Q: How does a binder grip a site that combines an exposed strand edge, loops with backbone groups to hydrogen-bond, and hydrophobic patches beside an arginine? The target is the 5'-nucleotidase SurE from Pelobacter propionicus, and the design is a 68-residue minibinder.

Target: MHIMVTNDDGIQAPGIQALASALRVLGEVTVVAPDRERSAVGHALTLNSPLRVFELRDGFYAVDGTPTDCVNMGIHSLLPFRPDLIVSGINHGANLGDDVTYSGTVAAAIEATLMGIPAIAVSLATQERSGHFPEAAQIAVRVARQVLSNGLPEDTFLNVNVPDCPAEEIRPPLVTRQGKRSFVGNVIDKTDPRGRKYYWIGSGEADFNDYEGTDFHAINRKHVSITPLHLDLTNYASMKVITTWVF

Starting binder: EYEIEDIILDKQKNFTAFVRITRYKDGSSKIAFYVRNKDGSWDIMPMGPDIEKRFRLFLEFVKELKKQ

Predicted starting complex, target first:
Amino acid sequence: MHIMVTNDDGIQAPGIQALASALRVLGEVTVVAPDRERSAVGHALTLNSPLRVFELRDGFYAVDGTPTDCVNMGIHSLLPFRPDLIVSGINHGANLGDDVTYSGTVAAAIEATLMGIPAIAVSLATQERSGHFPEAAQIAVRVARQVLSNGLPEDTFLNVNVPDCPAEEIRPPLVTRQGKRSFVGNVIDKTDPRGRKYYWIGSGEADFNDYEGTDFHAINRKHVSITPLHLDLTNYASMKVITTWVF
Amino acid sequence: EYEIEDIILDKQKNFTAFVRITRYKDGSSKIAFYVRNKDGSWDIMPMGPDIEKRFRLFLEFVKELKKQ
């Protein structure tokens, strides 16, 4: 079994180090990851210029490119073998709901899926500087074992979010759907000590509706969230509506 | 399961430019264009459609690298 590991946070980040170490129980692990953090790039692929690659140590390749570039480089150029699985993570911070569209962590899994390789994106739902990456890595191993054993449906990858808590507090995994953002613009009335009214306008935090079955609901209750995502953006239900139109 | 052949395109004091051919038991193969630098790094052309265009872009990169 050959497993390629990448991420968004960069090759030196603690999440990918924990992930690569834990996955060795399943097979040979090669890390191909950005040399530094690539924030909010989405699914960006470099095609028109060479990329600098440096082997930091055996099986750890730093690439001057995006997470998507790392997947392309690994599959087509750098590695002589085809990986059986690509795991992207562990991201510092959750990737829930619509946020997946902006995530380099998820974008790497999308690219692997486009290339026909089973893929998992793994994120730790933490707001702290440090987090329970070893615990999340063990969850990733369990998910990876199931994917290697069962395969994935065509054009499908898994988006995994792990609650940031001690292992004994992590509740059983739930298979979830993407949550949706709620409106978060807040105006709060306040009265100062002199009795004058003033208004506080809170920053809009990413706030998801807490509906049962969603990735946000699962994380909020300390469950591991496993969301199968497919690449086909067709809204099949809407086809019936649009078919009634005259062009 | 695979065999690798490196074909030297250009050999300079500070780098060597290659075409790498990887041949698999099933008869398939793949081609990569890369530079091995003296400091131990690589510059690797990403693969995609239009291999002739990719090769031309790689050769332009090698040409610019020779100016350094």

A: In the starting model, the binder's fourth strand pairs with the backbone of target Leu51 and Val53. Its other strands cover target Ile75 to Pro80, and its helix meets target Leu47 to Pro50. All structures and binding outcomes here are computed, with no experiment behind them.

Q: Is p.Trp42Leu/p.Arg54Gln/p.Lys67Ser better, worse or the same for binding?

A: About the same, by prediction, so the start remains the parent, the design on which mutants are built. Binder Leu42 keeps the backbone bond to target Val53 but loses packing against Val53, Glu55 and Tyr61. Binder Gln54 lets go of target Leu47, and position 67 is outside the interface. New contacts elsewhere with target Pro80 and Leu47 may compensate.

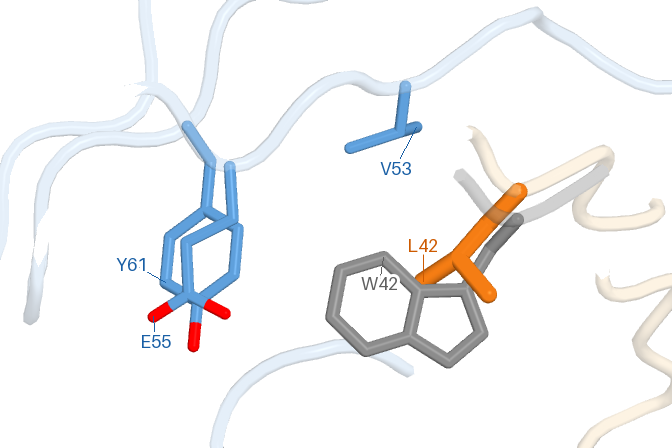
p.Trp42Leu, with the old side chain gray, the new one orange, and target Val53, Glu55 and Tyr61 blue. The close-ups each come from a single predicted structure, whose polar contacts are dashed; the text goes by what most predictions agree on, which may be fewer bonds.

Q: Would you estimate that p.Tyr24Trp/p.Trp42Phe/p.Gly48Met strengthens, weakens or preserves binding?

A: Weakens, by this estimate. Binder Trp24 still bonds to target Pro80, Phe42 keeps only the strand pairing, and loop residue Met48 merely grazes the target. Losing a flexible glycine might strain that loop, but no replacement is isolated.

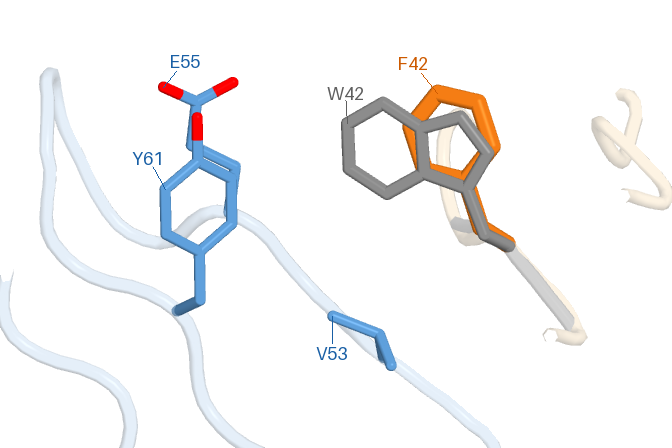
p.Trp42Phe beside target Val53, Glu55 and Tyr61.

Q: What does p.Thr22Val/p.Asp43Phe do?

A: It slightly strengthens predicted binding, and this mutant becomes the parent. Val22, on the binder's second strand, settles against target Pro80, plausibly because a methyl suits that ring better than a hydroxyl. Binder Phe43 gives up a salt bridge to target Arg52 and lies against both Pro50 and Arg52, while binder Asp39 and Ser41 become the arginine's polar partners.

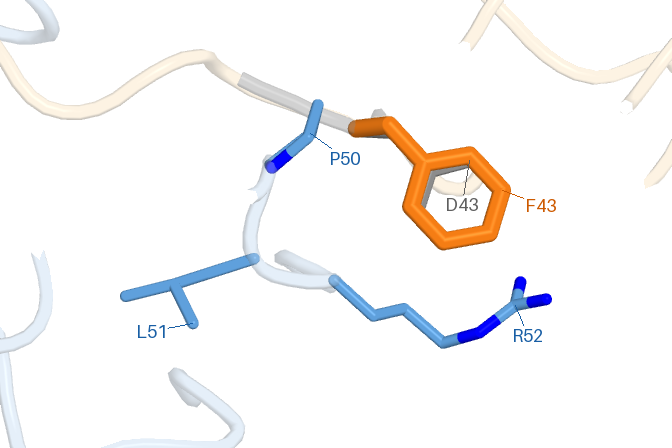
p.Asp43Phe beside target Pro50, Leu51 and Arg52.

Q: Consider p.Tyr2Leu/p.Trp42Leu. Does it raise, lower or preserve binding?

A: Lowers it, in the model. Binder Leu2 still touches target Pro80, but Leu42 loses its side-chain contact with target Val53, and binder Asp39 loses its salt bridge. Leu42 also appears in a neutral mutant, so it cannot simply take the blame.

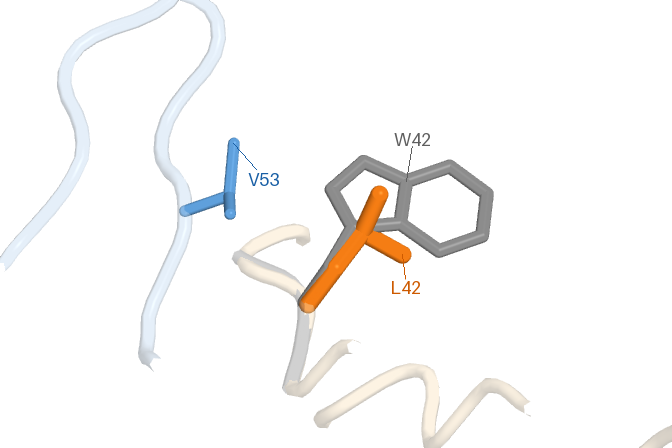
p.Trp42Leu beside target Val53.

Q: Is p.Phe43Trp/p.Met45Ile better than the parent, worse or the same?

A: Predicted to be worse. Binder Trp43 adds contact with target Leu51, but Ile45 no longer reaches target Asn48 and Ser49, and binder Met47 loses its backbone bond to target Asn72. Branched isoleucine may fit this binder loop less well than flexible methionine.

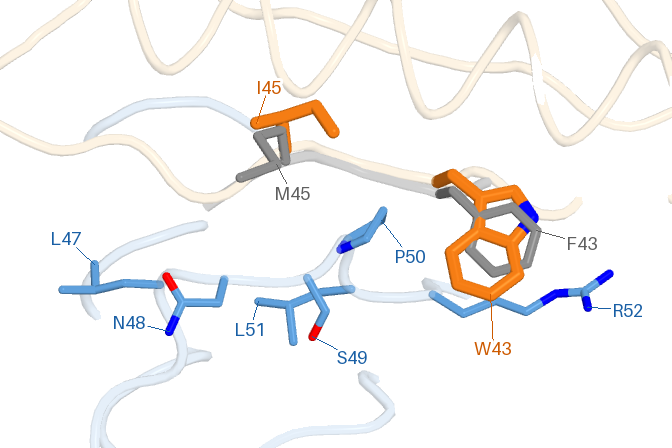
p.Phe43Trp/p.Met45Ile along target Leu47 to Arg52.

Q: What is your estimate for p.Val22Phe/p.Tyr24Glu/p.Lys30Arg?

A: Weaker binding is expected. Binder Phe22 still meets target Pro80, but Glu24 loses the tyrosine's hydrogen bond there, presumably because a carboxylate cannot donate to a carbonyl. On the binder's third strand, Arg30 bonds to the backbone of target His76 and Leu79, where lysine reaches Ile75 and Leu79.

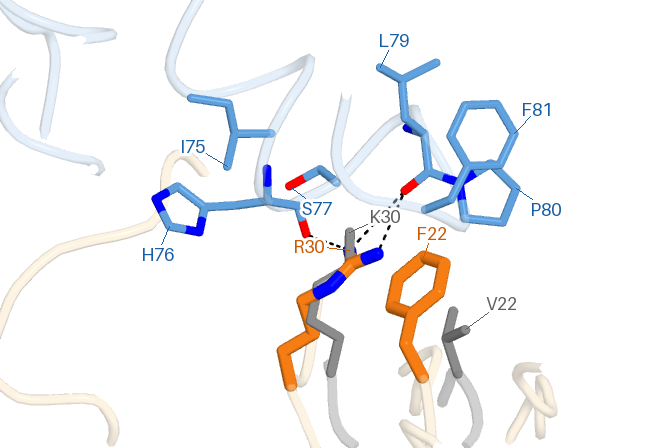
p.Val22Phe/p.Lys30Arg near target Ile75, His76, Leu79 and Pro80.

Q: What does p.Ile44Phe/p.Met47Asn do to binding?

A: It probably weakens it, according to the prediction. Both residues keep their contacts, with binder Phe44 adding target Ser77 and binder Asn47 adding a hydrogen bond to target His76. However, binder Tyr34 and Arg54 lose bonds to the target backbone, perhaps because the bulkier ring shifts the fit.

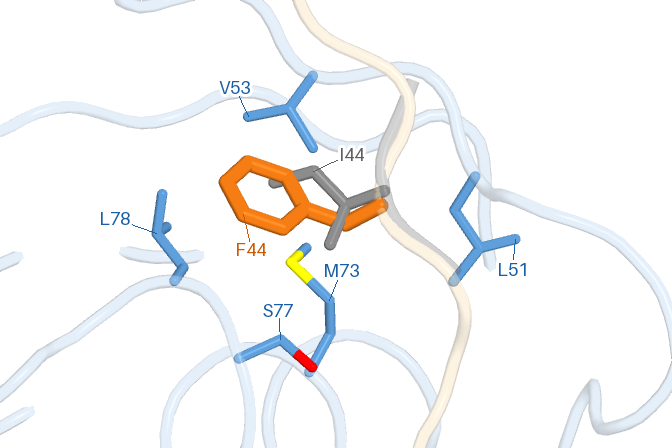
p.Ile44Phe among target Leu51, Val53, Met73, Ser77 and Leu78.

Q: Does p.Lys30Gly/p.Asn37Asp/p.Arg54Ile raise, lower or preserve binding?

A: It lowers predicted binding sharply. No reliable bound arrangement emerges, so the new contacts are unknown. In the parent, binder Lys30 and Arg54 hydrogen-bond to separate stretches of target backbone, while Asn37 only brushes target Arg52. Removing both donors may release two anchors at once.

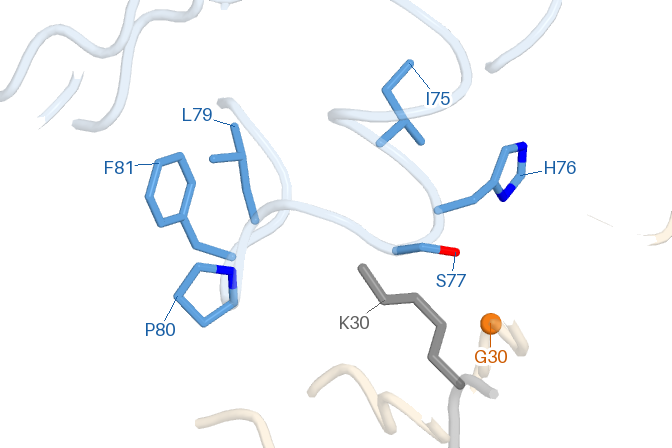
p.Lys30Gly near target Ile75, His76 and Leu79.

Q: Is p.Phe43Asp/p.Lys53Tyr better, worse or the same?

A: Slightly better, as computed, and it becomes the parent. Binder Asp43 takes the salt bridge with target Arg52 back from binder Asp39. On the binder's helix, Tyr53 only skims target Asn48, as lysine does. These contacts do not clearly explain the gain.

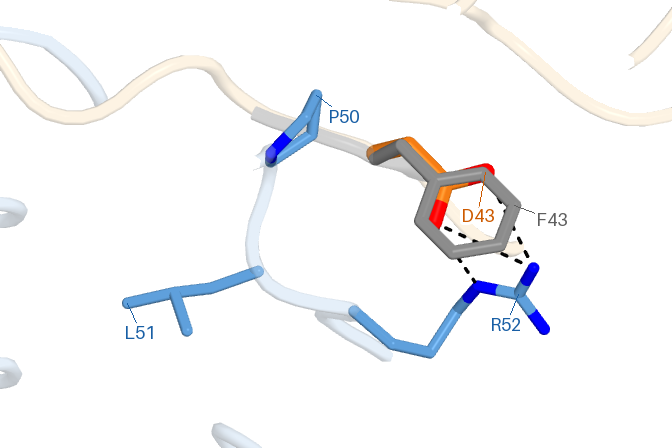
p.Phe43Asp beside target Pro50, Leu51 and Arg52.

Q: Would you expect p.Trp42Leu/p.Arg54Thr to strengthen, weaken or preserve binding?

A: Weaken it, by this estimate. Binder Leu42 keeps only the strand pairing, and Thr54 loses the bond to target Leu47. The first mutant tolerates similar losses, so they are at most a partial explanation.

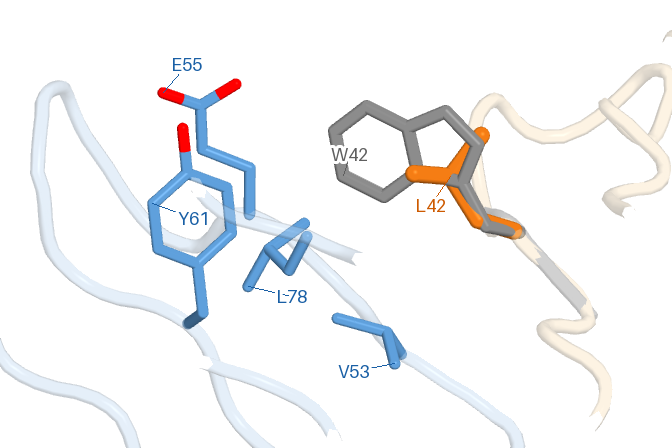
p.Trp42Leu near target Val53, Glu55, Tyr61 and Leu78.

Q: What does p.Tyr2Lys/p.Met45Phe/p.Phe61Ile do?

A: It greatly weakens predicted binding, leaving no trustworthy model of the complex. In the parent, binder Tyr2 rests on target Pro80, and binder Met45 and Phe61 on target Pro50. Disturbing the packing around both prolines may be too much.

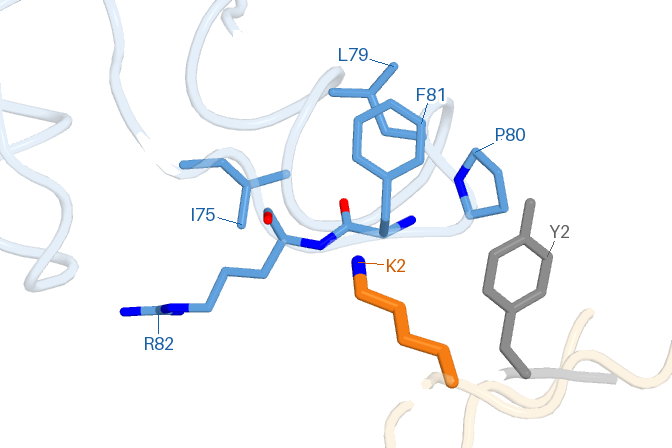
p.Tyr2Lys near target Leu79, Pro80 and Phe81.

Q: Consider p.Trp42Tyr/p.Asp43Phe. Does it raise, lower or preserve binding?

A: Roughly preserves it, in the model, so the parent stays. Binder Tyr42 keeps the strand pairing without tryptophan's packing. Binder Phe43 covers target Pro50, and binder Asp39 and Ser41 again engage target Arg52, which may balance the loss.

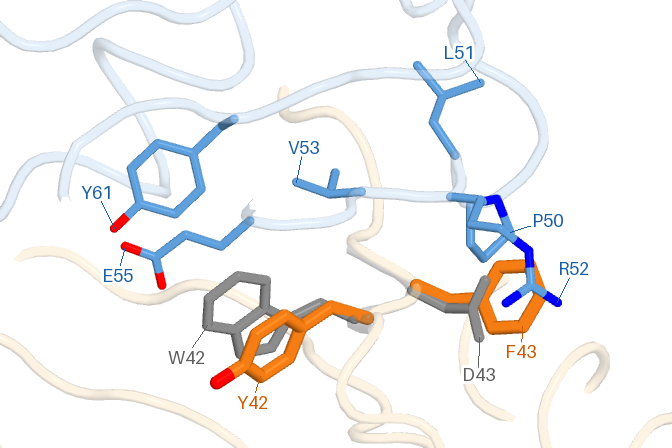
p.Trp42Tyr/p.Asp43Phe near target Pro50, Arg52, Val53 and Tyr61.

Q: How does p.Asn14Asp/p.Val19Leu/p.Glu60Asp compare with the parent?

A: Its predicted binding is worse. None of these binder positions, in a loop, the second strand and the helix respectively, steadily touches the target before or after. The contacts offer no explanation, though an effect on the binder's fold is possible.

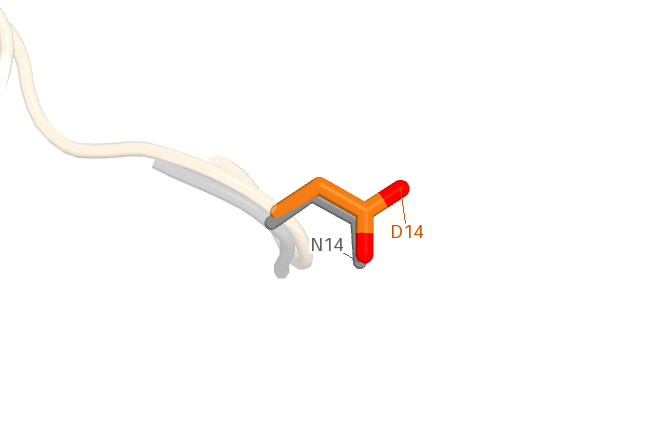
p.Asn14Asp, with no target residue near enough to show.

Q: What is your estimate for p.Glu1Met/p.Tyr24Asp/p.Trp42Leu?

A: Binding is expected to weaken. Binder Met1 and Tyr2 gain contacts around target Pro80 and Phe81, but binder Asp24 and Lys30 lack the parent's bonds to the target backbone, and Val22 and Leu42 lose packing. The new grip at the binder's terminus seems a poor substitute.

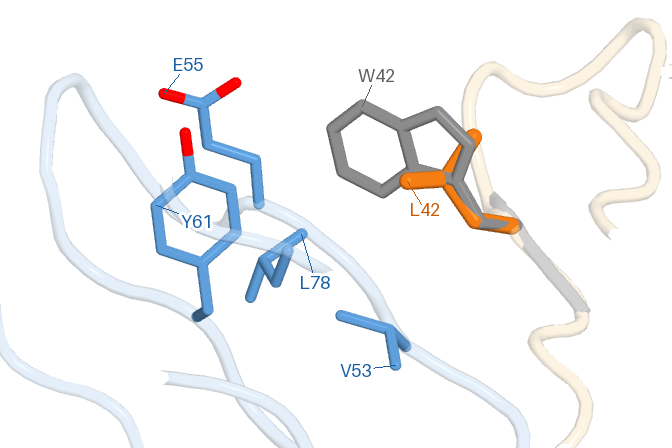
p.Trp42Leu beside target Val53, Glu55, Tyr61 and Leu78.

Q: What does p.Tyr34Trp/p.Trp42Tyr/p.Asp43Phe do to binding?

A: It slightly strengthens it, by prediction, and all three replacements carry forward. Trp34, on the binder's third strand, reaches target Leu78, whereas the parent's tyrosine has no steady contact. The other two replacements together are neutral on the same parent, so the gain points to Trp34, probably through its larger hydrophobic surface.

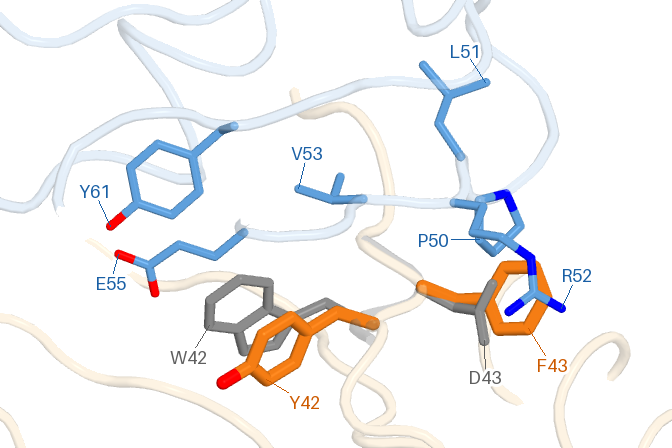
p.Trp42Tyr/p.Asp43Phe beside target Pro50, Arg52, Val53 and Tyr61.

Q: Consider p.Tyr53Lys/p.Arg54Gln/p.Lys67Ala. Does it raise, lower or preserve binding?

A: Raises it slightly, as modelled, making this the parent. Binder Gln54 keeps the hydrogen bond to the backbone of target Leu47, suggesting that a neutral donor can suffice, and binder Pro46 now touches that leucine. Binder Lys53 and Ala67 make no steady contact, and the source of the gain is unclear.

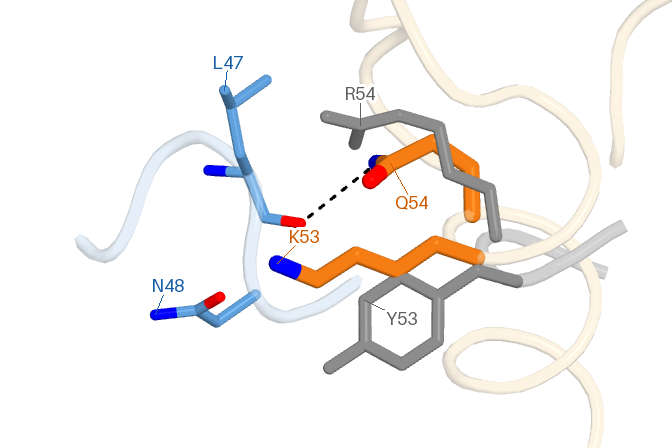
p.Tyr53Lys/p.Arg54Gln near target Leu47 and Asn48.

Q: Which design is best overall?

A: That mutant, which differs from the start by p.Thr22Val/p.Tyr34Trp/p.Trp42Tyr/p.Asp43Phe/p.Arg54Gln/p.Lys67Ala. Its small steps add up to far better predicted binding.

Final binder: EYEIEDIILDKQKNFTAFVRIVRYKDGSSKIAFWVRNKDGSYFIMPMGPDIEKQFRLFLEFVKELKAQ

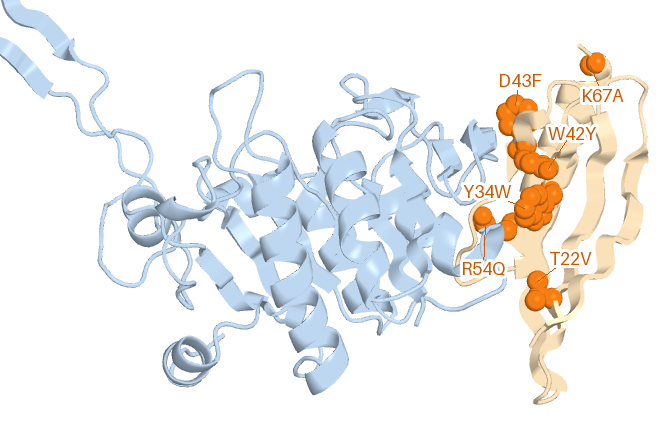
The final complex, with the target pale blue, the binder pale orange and side chains that differ from the start as orange spheres.

Q: What does this target want from a binder?

A: The predictions favor an edge strand that pairs binder positions 42 and 44 with target Val53 and Leu51. Tryptophan or tyrosine serves at 42, and isoleucine at 44 fits against target Val53, Met73 and Leu78. Binder position 43 accepts aspartate, bridging to target Arg52, or phenylalanine, with binder Asp39 supplying the charge.

Around that strand, they favor hydrophobic cover: binder Tyr2 and Val22 on target Pro80, binder Trp34 on target Leu78, and binder Met45 and Phe61 on target Pro50. They also favor donors to the target backbone, namely binder Tyr24, Lys30, and glutamine or arginine at 54.

Mutants with an acid at binder position 24, a replaced Met45, or both donors at 30 and 54 removed are predicted to bind worse, as are most with Leu42. Avoid those changes provisionally, since each comes bundled with other replacements.